Mutating a nanobody against a Weissella restriction subunit

A glutamate, flanked by an aspartate and a threonine on a loop, marks the site where this nanobody is modelled to meet its target, restriction endonuclease subunit S from Weissella (possibly a single domain of it). Every structure and outcome here is a computational estimate, and none has been measured.

Target: MQLGDLMTFKSGEVVTRLAQRSPLKTASGDFRLYDMSVFASESGEAGRNDEPRYLDMADGLVPMPADSVVLAIVGGRMTLSKGVDSDRKPYILDSNFSWIQTDETRLDAGYLVYWFNESADAKRLIHAAVTGTTMPKLSLKSITEFEINLPPIKVQQKIGRLYQLMRQRRQLIQRREQLFTELTLASLADATHKEKK

Starting nanobody: QVKLEESGGGLVQAGRSLRLSCAASEHLDSFSRLGWFRQAPGKERESVAVIPTDTGRTSYADSVKGRFTISRDNAKKTLYLQMNSLKPEDTAVYYCAAKESIFTDWGSWGQGTQVTVSS

In silico complex, binder last:
């Protein structure tokens, strides 16, 4: 069974095409441009601290649907996405990303994210797709042709849920360690000031 | 707690139609997905149809494609399942369900309504 049969998907447009429809802005806008810093935040992975970019509503700009899977073609990773940022602005994807909605009668979205990111089968398929070309790039077309064996939907749902909880827990632990480090260093700086006369 | 209540089930002759309704205690857009499920005696509960509350595509089980249609009325806070060309194999308890986000399981369920299709 091929992945493409189990999902609806669309790639974003090249950024220059998007900018022709609506100029990119850095302060605010109706939509937020989805970049690798957003992907890292949603996936719980280490990410870049990129400046946010926005677009105002214009003809031809269509945000990704809420509650979708996002594929980052560079790096070959997936994440679940609410489809809006913390200020409830919908995301516009550029060509580095595609949104995916699964046929939820057959394929759980959380299971797809787990399977694609972590399974040995997916790793083999990705490796084969990349090494078989003169340009070692993963394509959406290649991914839609991946063969997947599905456990029962109830098993998929349990696996998908557990995977998301695992990622949430890791993200919270990392935040706690970061805050502890910042607090400790501030306390040490305060101590050096108190020792001066 | 969200409350969901199904209605419209009953006994119906094969080849006929029924429309199921599911009244929700909250606005339907507070959920990510709405769906109908069914469970026949001695079988596991299965997904019948799923509709996203934002833009996206409805999904149907292969056994009901072309015969069943899921829809909703936001003003009435009601989810519908139009069941046409009913078959004895469609005999089951039908449940409506709601999913708050793509990150959660189906967490809100109705009590179910019986549909019996006689030959």
């Amino acid at each position: 069974m091929q992945l493409g049969d189990l999902m609806t998907f669309k790639s974003g447009e090249v950024v220059t095409r998007l900018a022709q429809r609506s100029p990119l802005k850095t302060a605010s806008g109706d939509f937020r441009l989805y970049d690798m810093s957003v992907f890292a935040s949603e996936s719980g992975e280490a990410g870049r601290n990129d400046e946010p970019r926005y677009l105002d509503m214009a003809d031809g700009l269509v945000p990704m649907p809420a509650d979708s899977v996002v594929l980052a073609i560079v790096g070959g990773r997936m994440t679940l996405s609410k489809g809006v940022d913390s200020d409830r602005k919908p995301y516009i994807l550029d060509s580095n990303f595609s949104w995916i909605q699964t046929d939820e009668t057959r394929l759980d979205a959380g299971y797809l994210v787990y399977w694609f990111n972590e399974s040995a089968d997916a790793k083999r398929l990705i490796h084969a797709a990349v090494t078989g070309t003169t340009m070692p790039k993963l394509s959406l077309k290649s991914i839609t042709e991946f063969e997947i064996n599905l456990p029962p939907i109830k098993v998929q749902q349990k696996i998908g849920r557990l995977y998301q909880l695992m990622r949430q827990r890791r993200q919270l632990i990392q935040r706690r360690e970061q805050l502890f480090t910042e607090l400790t260093l501030a306390s040490l700086a305060d101590a050096t000031h108190k020792e001066k006369k | 707690q969200v409350k969901l209540e199904e209605s419209g089930g009953g006994l119906v002759q094969a080849g006929r139609s029924l429309r199921l309704s599911c009244a929700a205690s909250e606005h339907l857009d507070s959920f990510s997905r709405l769906g109908w499920f069914r469970q026949a005696p001695g079988k596991e509960r299965e997904s019948v149809a799923v509709i996203p509350t934002d833009t996206g595509r409805t999904s149907y089980a292969d056994s009901v494609k072309g015969r069943f249609t899921i829809s909703r009325d936001n003003a009435k806070k009601t989810l519908y399942l139009q069941m046409n060309s009913l078959k004895p194999e469609d005999t089951a308890v039908y449940y409506c369900a709601a999913k708050e986000s793509i990150f959660t399981d189906w967490g809100s369920w109705g009590q179910g309504t019986q549909v019996t299709v006689s030959s």

Numbering runs sequentially along each chain, not by an antibody scheme. That glutamate is target E104, initially paired with binder R33 and K99. All mutations are in the binder, and each design is built on and compared with the current lead, at first the starting nanobody.

1. What does S59R/F103A do? The design ranks lower. In CDR2, R59 keeps serine's contact with target D103 and adds a hydrogen bond to target T8. In CDR3, A103 retains a backbone hydrogen bond to target R161 but loses the ring's packing against target L80, S81 and K82. That loss is a plausible cause, though the two mutations are not separated.

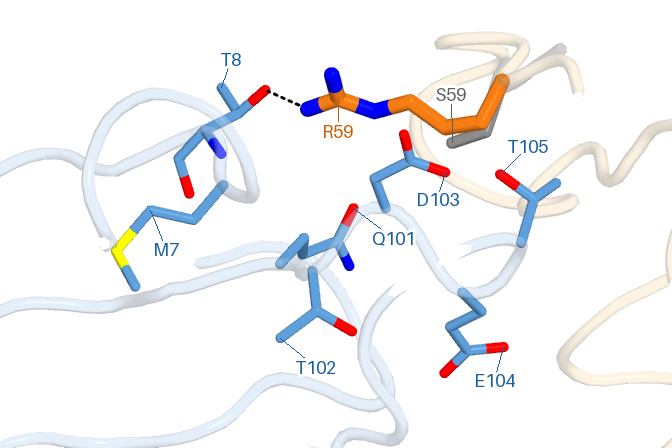
S59R near target T8 and D103, with the old side chain gray, the new one orange and target residues blue. The close-ups each come from a single predicted structure, whose polar contacts are dashed; the text goes by what most predictions agree on, which may be fewer bonds.

2. How does R33T in CDR1 fare? It ranks far lower, and the model finds no reliable placement for the nanobody. Arginine forms a salt bridge with target E104 and a hydrogen bond to the backbone of target D67. Short, neutral threonine probably cannot replace its reach and charge.

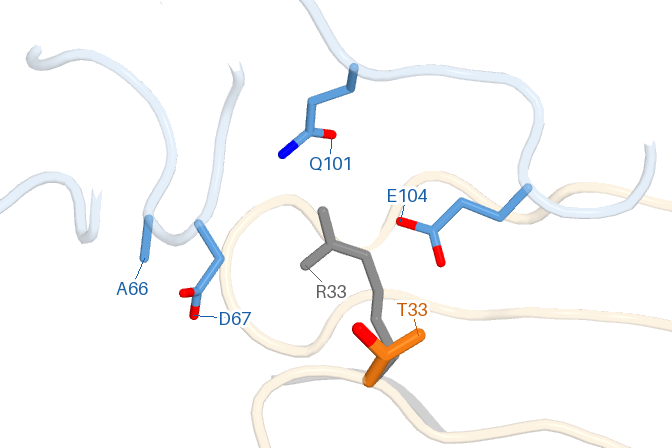
R33T, overlaid on the lead's pose, near target D67 and E104.

3. What follows from T55Q in CDR2? The ranking is essentially unchanged, and the lead stays. Threonine only grazes target P65 and Q101, whereas glutamine rests against P65 and hydrogen-bonds to the backbone of target P63. Binder I102 meanwhile loses its hydrogen bond to target D67 and its contact with target A109, perhaps offsetting the gain.

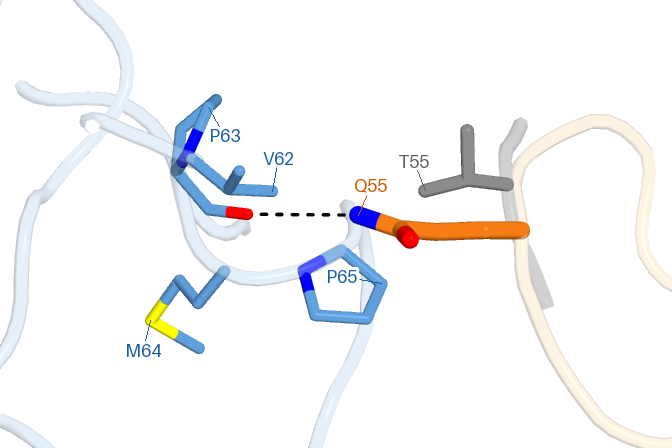
T55Q beside target P63 and P65.

4. What about D105F in CDR3? Binding is predicted to be weaker. Aspartate scarcely reaches the target, while phenylalanine lies against its helix at Q157, K158 and R161. Binder K99 gains a salt bridge to target D108, but binder I102 loses its hydrogen bond to target D67. Removing an acid near basic residues may cost more than the ring adds.

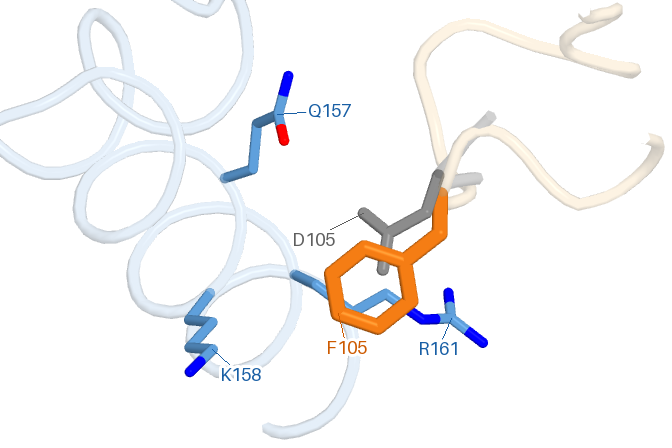
D105F beside target Q157, K158 and R161.

5. How does D54F/F103Y compare? The calculation strongly disfavors it and yields no dependable complex. In the lead, binder D54 in CDR2 hydrogen-bonds to the backbone of target A66, which a phenylalanine side chain cannot do. Tyrosine adds a hydroxyl to the ring lying against target L80. Either change could be responsible.

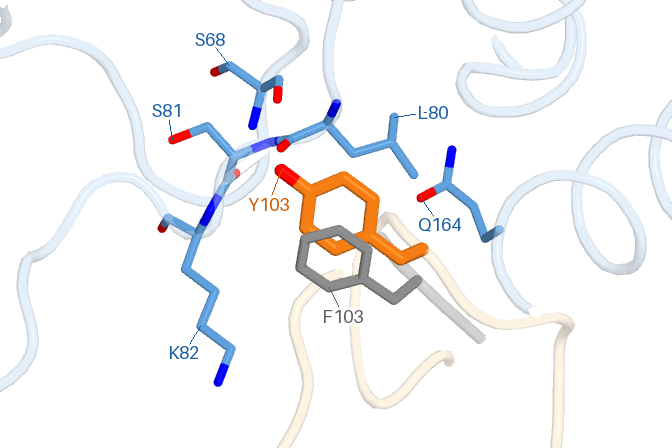
F103Y, overlaid on the lead's pose, near target L80, S81 and K82.

6. What happens with F103E alone? The modelled interface deteriorates. Glutamate still touches target L80 and keeps the backbone bond to target R161, but loses target S81 and K82. As with alanine, the result suggests that this patch prefers a broad nonpolar surface.

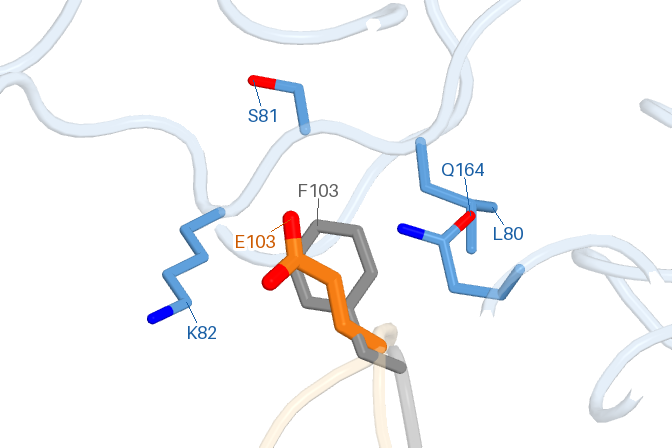
F103E beside target L80, S81 and K82.

7. Where does S32V in CDR1 rank? It falls far below the current lead, with no trustworthy binding pose. Serine sits against target D67 and hydrogen-bonds to it. Valine's branched side chain may fit poorly there, but without a pose the cause is uncertain.

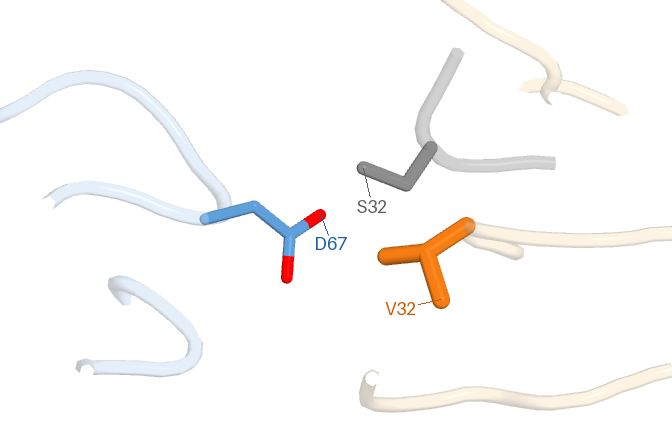
S32V beside target D67.

8. What does P52Y in CDR2 do? The design is predicted to bind more tightly and becomes the current lead. Proline makes no lasting contact. Tyrosine reaches the target's acidic loop, lying against E104 and hydrogen-bonding to the backbone at T102 and E104. Its long ring and hydroxyl appear well matched to this polar surface.

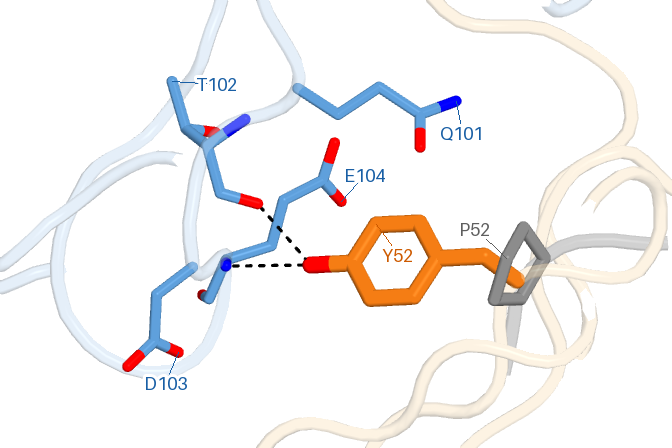
P52Y beside the target stretch from Q101 to E104.

9. What is the effect of Y52G? It ranks lower, so tyrosine stays. Glycine has no side chain, and this position's contacts with target T102 and E104 disappear. This suggests that the previous gain comes from tyrosine itself, beyond simply removing proline.

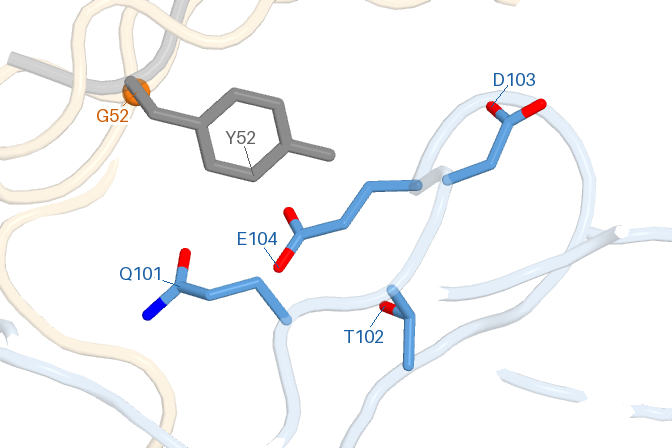
Y52G beside the target stretch from Q101 to E104.

10. How does I102Q in CDR3 fare? Predicted binding is much worse, and the nanobody has no reliable pose. Isoleucine nestles against target D67, S68, L80 and A109, with its backbone bonded to D67. Glutamine would put a polar amide in this partly nonpolar spot, which probably explains the drop.

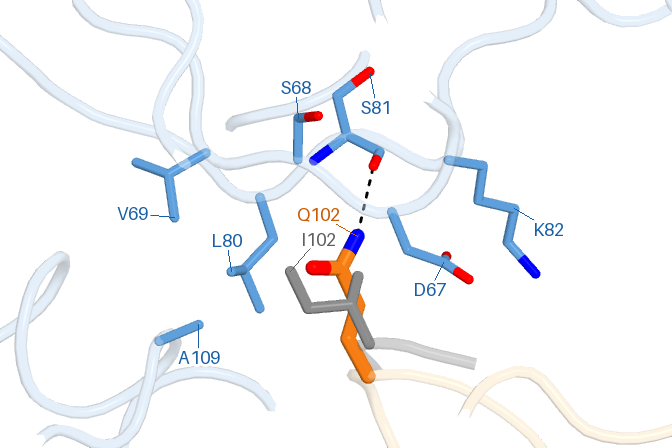
I102Q among target D67, S68, L80 and A109.

11. What comes of F31L/D54S? The modelled interface improves, and both mutations join the lead. Binder position 31 in CDR1 makes no steady contact before or after. S54 keeps aspartate's contacts with target P65 and A66 and adds a hydrogen bond to target Q101, as does neighboring binder T55, although binder R33 loses its bond to the target D67 backbone. A small neutral hydroxyl may suit this acidic neighborhood, but neither mutation is tested alone.

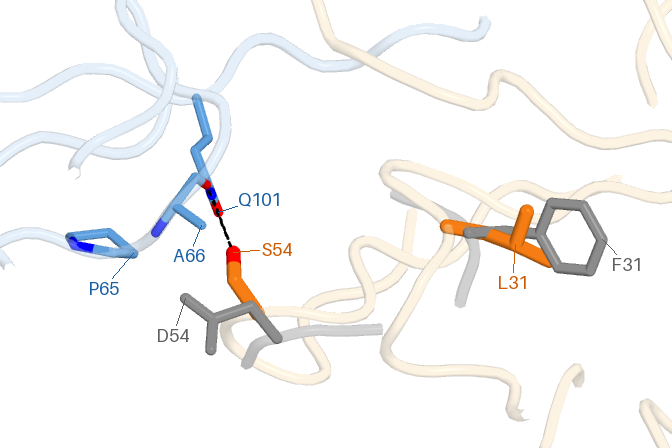
The F31L/D54S design near target P65, A66 and Q101.

12. What does K99A in CDR3 do? It is heavily disfavored, and the model cannot settle on a complex. In the current lead, lysine forms salt bridges with both target E104 and D108. Alanine can make neither, likely leaving these acids short of a positive partner.

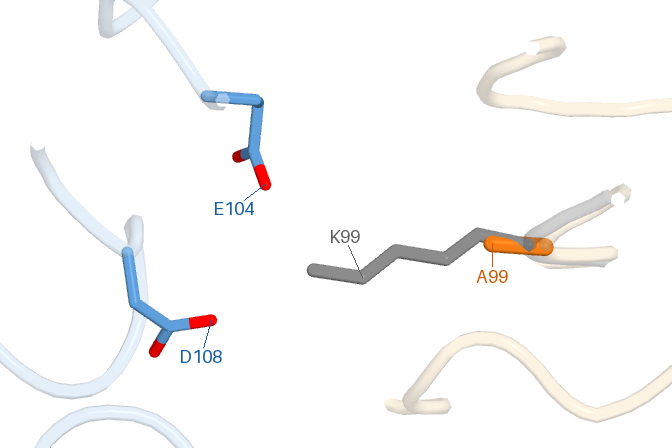
K99A, overlaid on the lead's pose, near target E104 and D108.

13. How does R57I in CDR2 compare? It ranks higher and is carried forward. Arginine rests against target T8 without forming a salt bridge. Isoleucine keeps that contact and adds target W99, so a compact hydrophobic side chain seems to suit these strand residues.

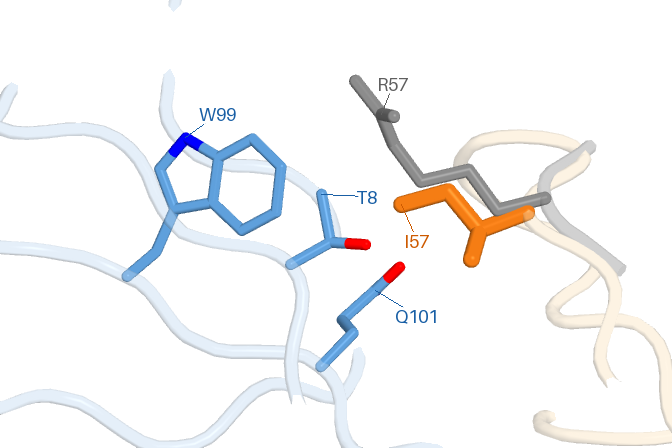
R57I beside target T8 and W99.

14. What about T55V/I57Y? The pair is predicted to bind far more weakly. V55 still touches target P65 but, lacking a hydroxyl, loses the hydrogen bond to target Q101. Y57 contacts target T8 and W99 as isoleucine does. Elsewhere, binder S32 and R33 gain hydrogen bonds, while binder Y52 loses one to target E104 and framework E44 loses a salt bridge to target K154. The interface seems to shift, and neither mutation can be singled out.

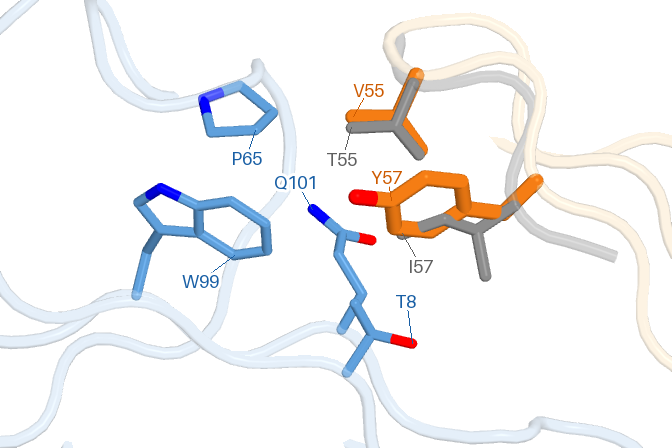
T55V/I57Y near target T8, P65, W99 and Q101.

15. Where does S32D rank? It lands far below the current lead. Aspartate touches target D67 as serine does, but brings two negative charges together. Binder Y52, S54 and T55 each lose a contact too, so repulsion may be unsettling the wider interface.

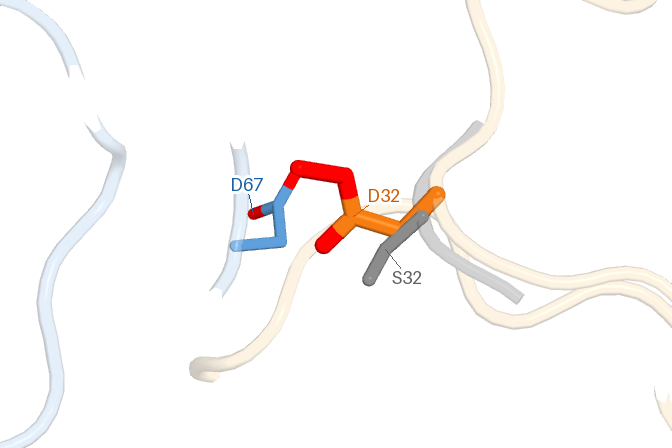
S32D beside target D67.

16. What follows from R33W? The modelled interface deteriorates sharply. Tryptophan lies against target D67 and E104 but cannot form arginine's salt bridge, and binder Y52 loses several contacts with the same loop. Together with the threonine result, this suggests that bulk is no substitute for positive charge here.

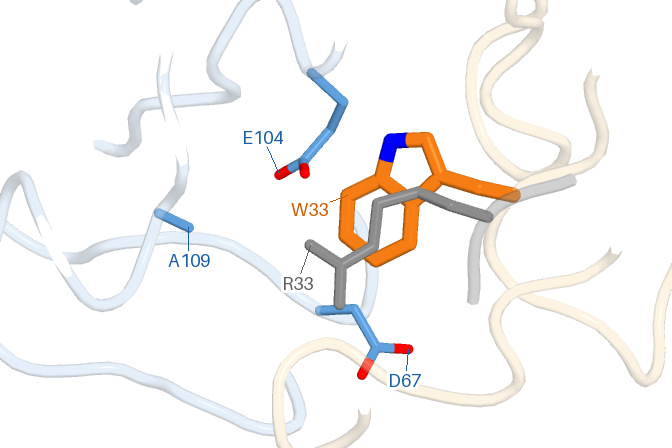
R33W beside target D67 and E104.

17. How does S32P/S59Y fare? It ranks about level with the current lead and is not adopted. P32 keeps the contact with target D67. Y59 trades serine's hydrogen bond to target D103 for bonds to target T8 and the Q101 backbone, while binder R33, V50 and Y52 each lose a contact with target E104. Gains and losses may cancel, and the separate effects are unknown.

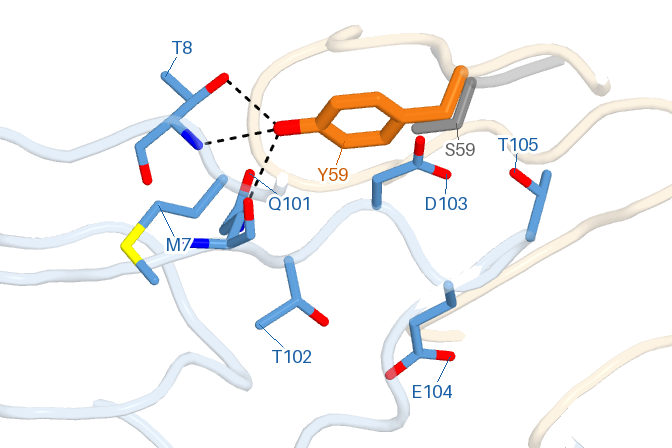
S59Y near target T8, Q101, T102 and D103.

The best overall is design 13, which carries F31L/P52Y/D54S/R57I and ranks far above the starting nanobody.

Final nanobody: QVKLEESGGGLVQAGRSLRLSCAASEHLDSLSRLGWFRQAPGKERESVAVIYTSTGITSYADSVKGRFTISRDNAKKTLYLQMNSLKPEDTAVYYCAAKESIFTDWGSWGQGTQVTVSS

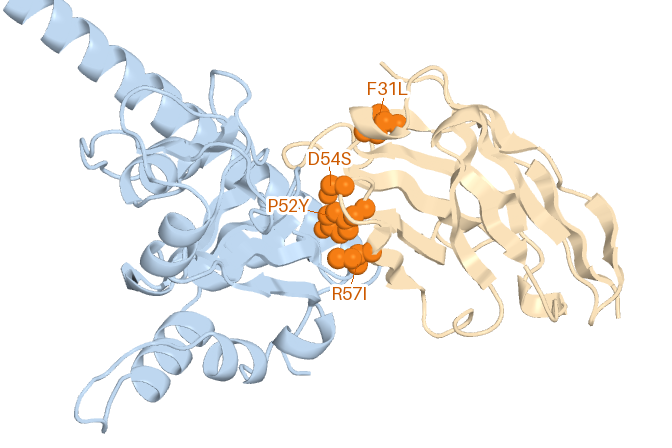
The final complex, with the target pale blue, the binder pale orange and the mutated side chains as orange spheres.

The predictions favor positive charge facing the target's acidic loop: binder R33 at E104, and binder K99 at both E104 and D108. They favor tyrosine at binder position 52 for hydrogen bonds to that loop, and hydrophobic side chains at binder I102 and F103, against target L80, and at binder I57, against target T8 and W99. Small hydroxyl side chains at binder 54 and 55 appear to suit target Q101, though that evidence comes from paired mutations.

The calculations disfavor neutral replacements for binder R33 or K99, glutamine at binder 102, glutamate at binder 103, and valine or aspartate at binder 32, beside target D67. Extra contacts at the edges, as with T55Q and D105F, bring no predicted gain in designs that also lose contacts at the center.